# Nanobody design against Reinekea succinyl-diaminopimelate desuccinylase

The target, Reinekea succinyl-diaminopimelate desuccinylase (possibly a single domain): MSNAPDIEIYIQELSTDRAIAWLESIFSEVKVAQKKKGMPKKAQPLTINWQGATIPAVVFEDVVPGFTSIWLDSPSLPWSDDRECASAAAQFLDLTVRVTAGSWQQDDNGDAWIEVLPNGSTHEISWKTD

The starting nanobody, a 124-residue VHH: QVQLVESGGGLVQPGGSLRLSCAASGFSIRYYGMNWVRQPPGKGLEWVSGIEALGDEATYADSVEGRFTIIRDNDKKMVYLQMTSLKTEDTAVYYCAREGDFFDDSDDPELWVEGQGTQVTVSS

Structure prediction before any mutation:
Amino acid sequence: MSNAPDIEIYIQELSTDRAIAWLESIFSEVKVAQKKKGMPKKAQPLTINWQGATIPAVVFEDVVPGFTSIWLDSPSLPWSDDRECASAAAQFLDLTVRVTAGSWQQDDNGDAWIEVLPNGSTHEISWKTD
Amino acid sequence: QVQLVESGGGLVQPGGSLRLSCAASGFSIRYYGMNWVRQPPGKGLEWVSGIEALGDEATYADSVEGRFTIIRDNDKKMVYLQMTSLKTEDTAVYYCAREGDFFDDSDDPELWVEGQGTQVTVSS
């Protein structure tokens, strides 16, 4: 089984078209992929070709009301973790981005998040998403 | 590092209830089909239940439908199996399993079983 981490960020009010445009500014090739059975209507799978690798990705509008998630599943991304990716997205898109504080935290009940602002500032929030 | 850790098993009497937990780390469970499989004593693995990637659509083996409920909490990276009306034939080690490949669109995708499982024993 692969040990590669994924990246998942949540962006306030982001459209799928803007998400794709941002990913195209970073990666060599971004393609719309065919939807899987049972996939929600607002979830758009993508394939990304980057440095010889194929990266699966999903853009999911209103995954939580008012937020779009971007998920990327690769060992070989330009960011080392979710927070680094979130900072890049927030700056480029001029939008607020949220990432989980992580499943390894000592007191992780799943509601701990980091909010990243376009100016690069961060703070911890409590956010229940489902 | 991708991990799946099961807990919540125990000894119960027939007709009883248990809730199993699967803690996932190293990946976002929203984007993968998540499943429970079990290994009864002296037998191979059998599929119990699954919940599809990106949604809440759940499926169940005929032997458990109506008695078991699979639940996913994406924020907590937890998958649960709520078991009710337990029978002696439900005795098994229960494992949490993830689909191995995001792009596998087959009806029978490969499942990755990572943990040591959690023992459920249903006995009078």

The site combined a hydrophobic strand surface (V58, F60, W71), a loop running from K36 to P40, and the acidic residues D6, E8 and D73. The binder met it with all three CDR loops. Numbering is sequential along each chain and follows no antibody scheme. All structures and binding outcomes were computed, and none was confirmed by measurement.

## Y32F

Predicted binding after Y32F was about unchanged, so the starting design remained the running best. In CDR1, phenylalanine kept tyrosine's packing against target W71 but lost its hydrogen bond to D73, suggesting that this bond contributed little.

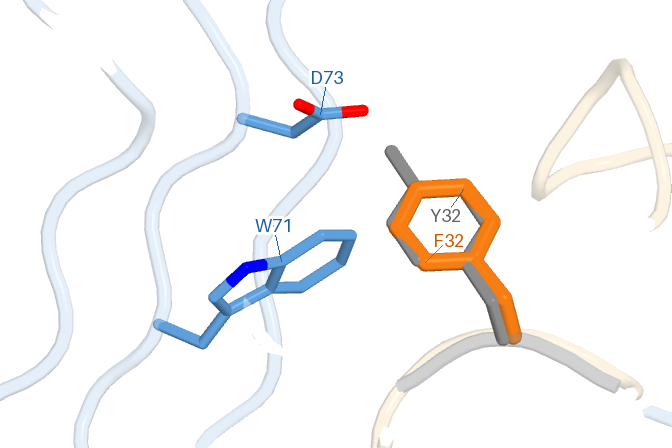
Y32F beside target W71 and D73, with the old side chain gray, the new one orange and target residues blue. These views use one predicted model apiece and draw its polar contacts as dashes; only those that persist from model to model count as bonds in the text.

## S28H+Y32R+G55T+W112E

Versus the running best, S28H+Y32R+G55T+W112E was predicted to bind better, and it was carried forward. H28 lost serine's side-chain hydrogen bond to target D6, but packed against D6 and E8 and added a bond to D82. R32 traded packing on target W71 for a salt bridge with D73. T55 reached target P40, while binder position 112 made no lasting contact either way. A better match to the acidic residues may have helped, but no change was isolated.

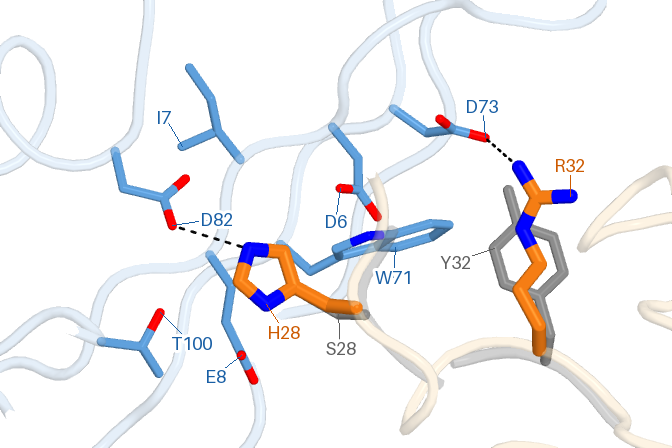
S28H and Y32R near target D6, E8, W71, D73 and D82.

## L54M

With L54M, modelled binding improved, giving a new running best. This CDR2 residue kept its contacts with target M39, P40 and F60 and added V58. The longer, flexible methionine may have fitted the hydrophobic patch better, although leucine also reached V58 in other designs.

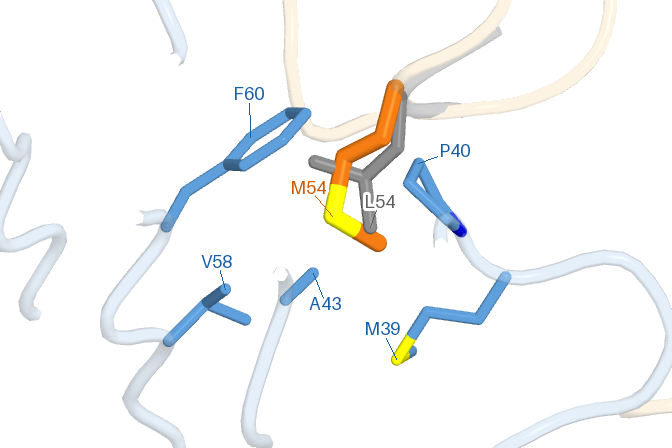
L54M among target M39, P40, V58 and F60.

## H28W

The H28W variant was expected to bind far less strongly and was dropped. Tryptophan lay against target E8 and T100 but lost histidine's hydrogen bonds to D6, E8 and D82. The indole was probably too bulky for this polar spot.

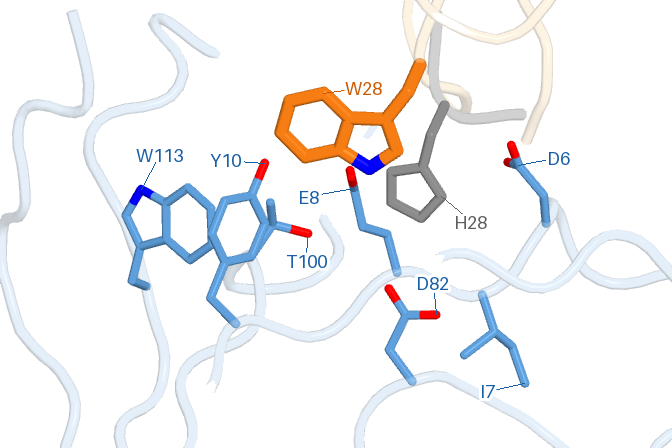
H28W near target D6, E8, D82 and T100.

## H28S+M54I+T55Y+D56N

Computed binding after H28S+M54I+T55Y+D56N fell sharply. S28 lacked histidine's packing and its bond to target D82, I54 kept methionine's partners, and N56 stayed off the interface. Y55 spread over target G38 to P40 and bonded to the K37 backbone. Binder Y31 also lost its bond to target E8, and binder D73 and D75 sat near the like-charged target D130. No single change could be blamed.

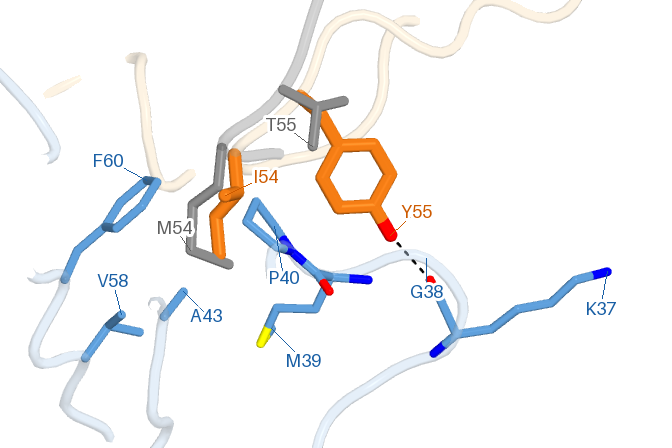
M54I and T55Y beside target K37 to P40, V58 and F60.

## H28S+R32Y+M54L+T55G

Against the running best, H28S+R32Y+M54L+T55G was predicted to bind far worse. It restored the starting sequence, giving up the salt bridge to target D73, the bond to D82 and threonine's packing on P40. This supported the retained changes as a group.

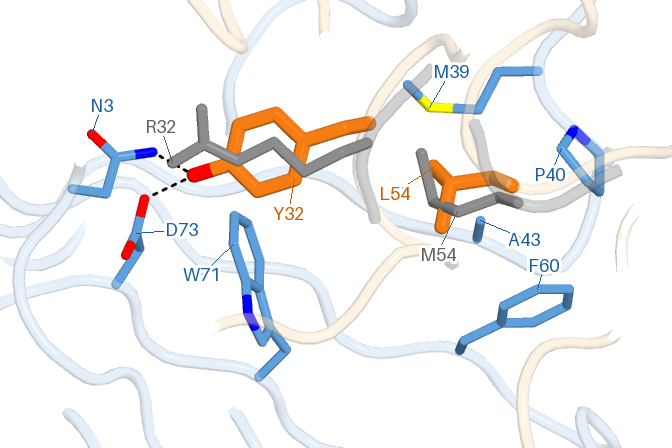
M54L and R32Y with target M39, P40, F60, W71 and D73.

## G26T

With G26T, predicted binding strengthened, and the change was kept. Glycine had only grazed target D6, whereas threonine gave the start of CDR1 a side chain to rest on P5. Binder R30 also gained contact with target F60, and binder F102 with target P45, so some benefit may have been indirect.

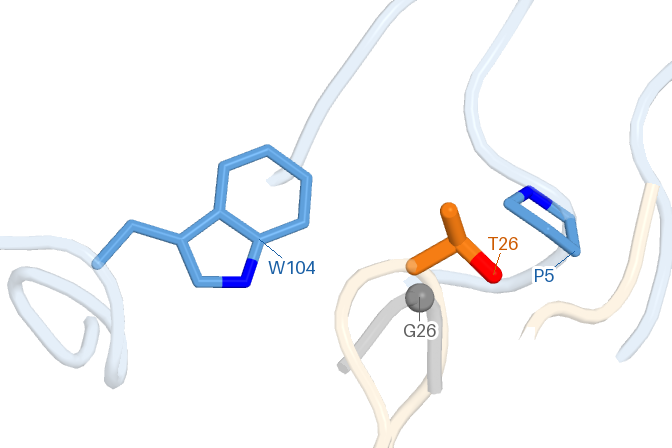
G26T next to target P5 and W104.

## T55W

The T55W variant was expected to bind less strongly and was set aside. Threonine had touched only target P40, while tryptophan covered G38, M39 and P40 and bonded to the G38 backbone. Binder F102 lost target P45, but the contacts did not clearly explain the decline.

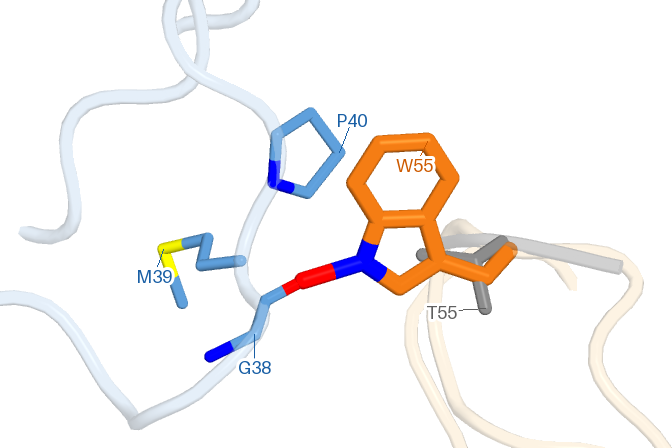
T55W against target G38, M39 and P40.

## F103Y

Modelled binding after F103Y was about the same, and F103 stayed. In CDR3, tyrosine still lay on target P56 and replaced packing on T47 with a hydrogen bond, apparently an even trade.

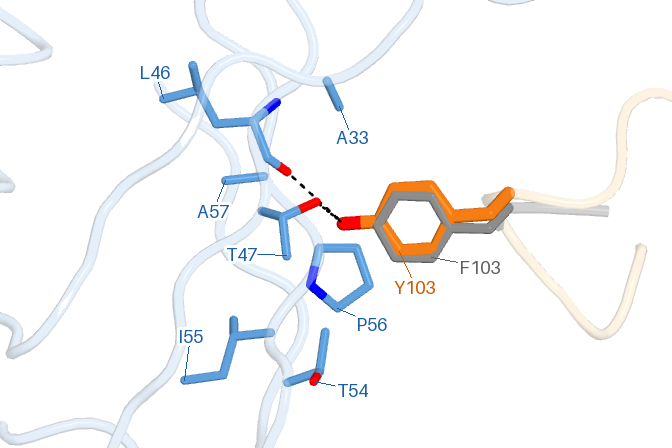
F103Y beside target T47 and P56.

## H28S

Compared with the running best, H28S was predicted to bind about equally well, and H28 was retained. Serine kept the backbone hydrogen bond to target D6 and the bond to E8. Histidine's extra packing and its bond to target D82 therefore seemed dispensable, at least with binder T26 present.

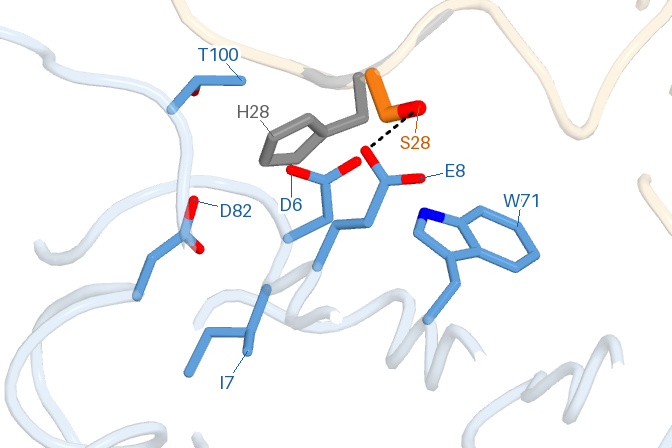
H28S near target D6, I7, E8 and D82.

## Y31V

With Y31V, computed binding weakened greatly. Tyrosine had hydrogen-bonded to target E8 and S69 while packing against E8, V58 and W71. The variant could not be placed reliably on the target, plausibly because valine had neither the reach nor the hydroxyl for that role.

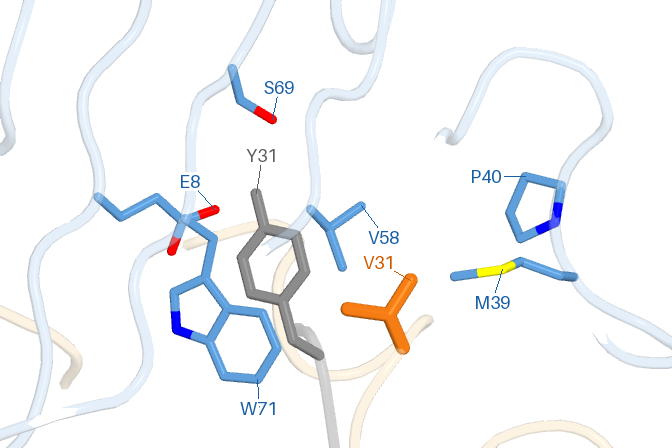
Y31V with target E8, V58, S69 and W71.

## R30W

The R30W variant was expected to bind much less strongly. Arginine had formed a salt bridge with target E8, bonded to Y10 and lain against F60 and V63. No dependable binding geometry emerged with tryptophan, which suggested that a rigid, neutral ring could not replace the long, charged chain.

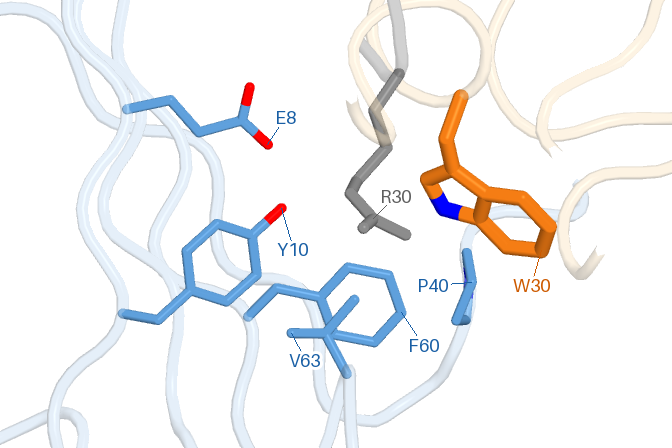
R30W with target E8, Y10, F60 and V63.

## H28T+T55F+D101R+F103L

Predicted binding after H28T+T55F+D101R+F103L was greatly reduced. T28 kept bonds to target D6 and E8, F55 covered G38 to P40, and R101 found no steady partner. L103 left target T47 and P56 for K36 and M39. Binder Y31 lost target E8 and binder M54 lost V58, so a disturbed core may have outweighed a new salt bridge from binder D105 to target K36.

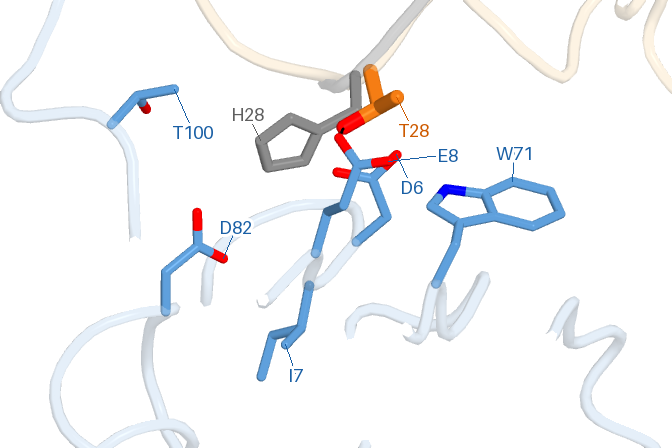
H28T near target D6, E8, W71 and D82.

## Y31F

Versus the running best, Y31F was modelled as binding worse. The ring still met target V58 and W71 and added F60, but the bonds to E8 and S69 vanished, and binder M54 lost V58 and F60. Tyrosine's hydroxyl probably both anchored the ring and helped position its neighbours.

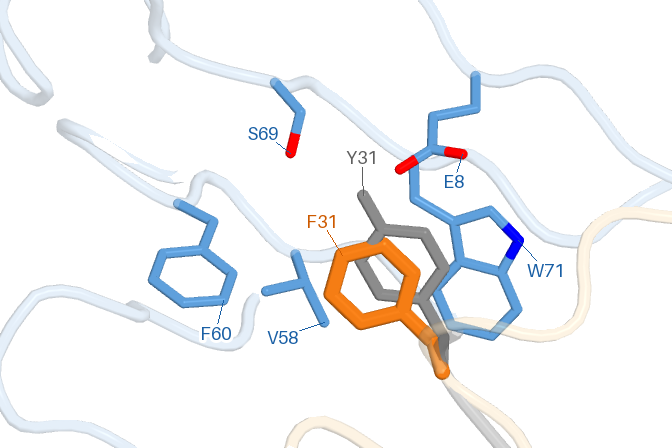
Y31F among target E8, V58, F60, S69 and W71.

## H28M

With H28M, predicted binding dropped steeply. Methionine kept the backbone bond to target D6 and touched D6, E8 and W71, but bonded to neither E8 nor D82. Since serine had managed without D82, losing the E8 bond was the likelier cause.

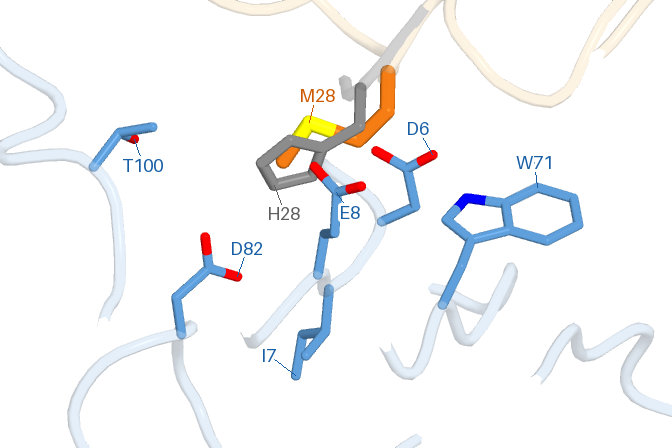
H28M near target D6, E8, W71 and D82.

## T26G+H28S+M54L+D105P

The T26G+H28S+M54L+D105P variant was expected to bind far more weakly. The binder shifted, leaving G26 and S28 only brushing the target. L54 lacked contact with target P40, and P105 lost aspartate's hold on K36 and K37. Binder R30, though unchanged, lost its bonds to target E8 and Y10. Removing several supports together may have unseated CDR1.

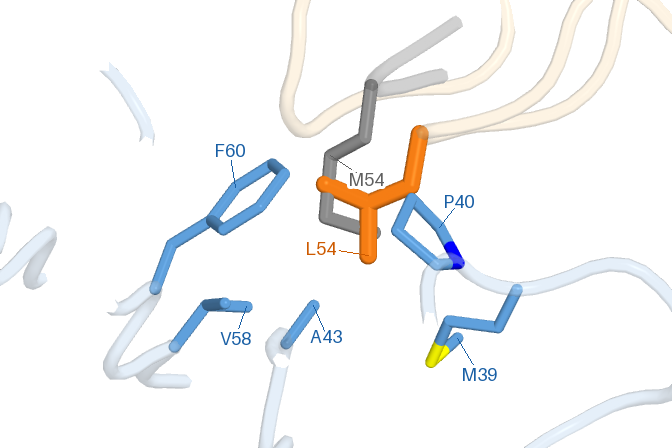
M54L among target M39, P40, V58 and F60.

## R30K+Y31Q+R32Y+D104E

Computed binding after R30K+Y31Q+R32Y+D104E was far weaker, and the variant's placement was too uncertain to assign contacts. Binder D104 had hardly met target K36, whereas R30, Y31 and R32 had all bonded to target acids. The CDR1 changes were thus the likelier cause, though they were not separated.

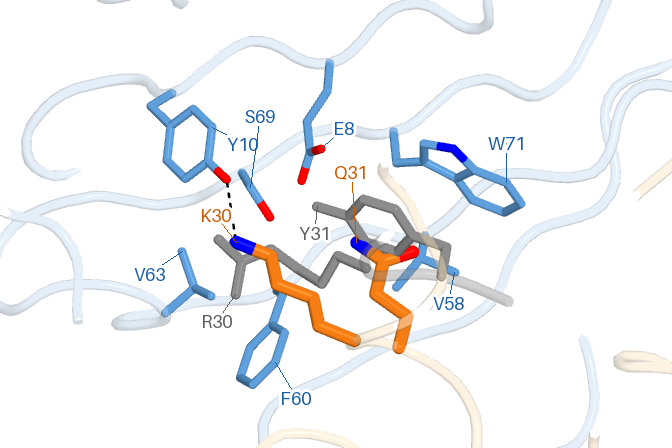
Y31Q and R30K with target E8, Y10, F60, S69 and W71.

## F102D

Relative to the running best, F102D was predicted to bind worse. Phenylalanine had packed against target K36, P45, P56, V58 and W71, with a backbone bond to K36. Aspartate held none of these, and binder F103 and D105 also lost contacts. A short, charged side chain presumably suited this largely nonpolar surface poorly.

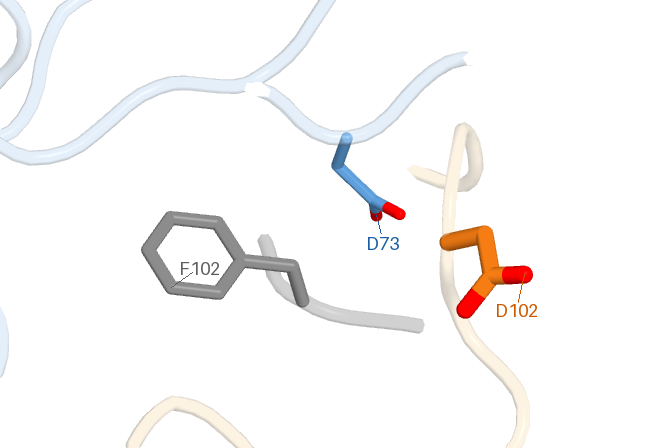
F102D with target D73, the old binder laid onto the new pose.

## The final design and what the target favors

The overall best design: QVQLVESGGGLVQPGGSLRLSCAASTFHIRYRGMNWVRQPPGKGLEWVSGIEAMTDEATYADSVEGRFTIIRDNDKKMVYLQMTSLKTEDTAVYYCAREGDFFDDSDDPELEVEGQGTQVTVSS

It carried G26T+S28H+Y32R+L54M+G55T+W112E and was predicted to bind far better than the start, with a confidently modelled interface.

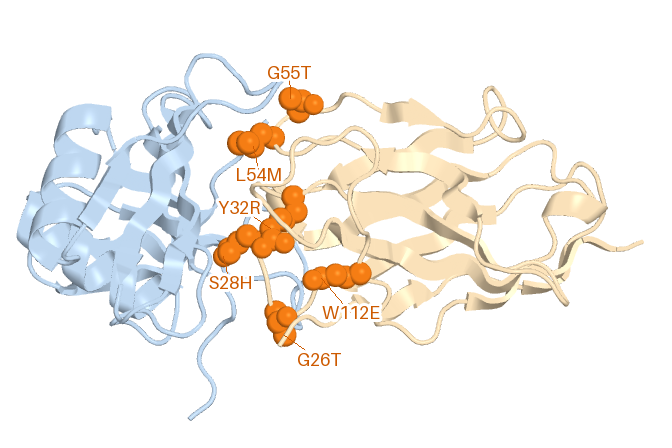
The whole final complex, with the target pale blue, the binder pale orange and side chains that differ from the start as orange spheres.

The predictions favored an interface built on binder R30, Y31 and F102. Position 30 called for a long, positive side chain paired with target E8, and position 31 for a ring whose hydroxyl reached target E8 and S69. At 102, a hydrophobic ring covered target P56, V58 and W71. Binder position 28 did best with a compact hydrogen-bonding partner for target E8, either histidine or serine.

Around that core, the models favored threonine at binder position 26 and methionine at 54, and accepted phenylalanine or tyrosine at 103. Binder R32 and T55 suited target D73 and P40, although their individual benefit was never established.

The predictions argued against tryptophan or methionine at binder position 28, tryptophan at 30 or 55, removing the hydroxyl or ring at 31, and aspartate at 102. Extra contact with the target loop from large aromatics at 55 never came with better predicted binding, while every variant that lost a hydrogen bond to target E8 fared worse.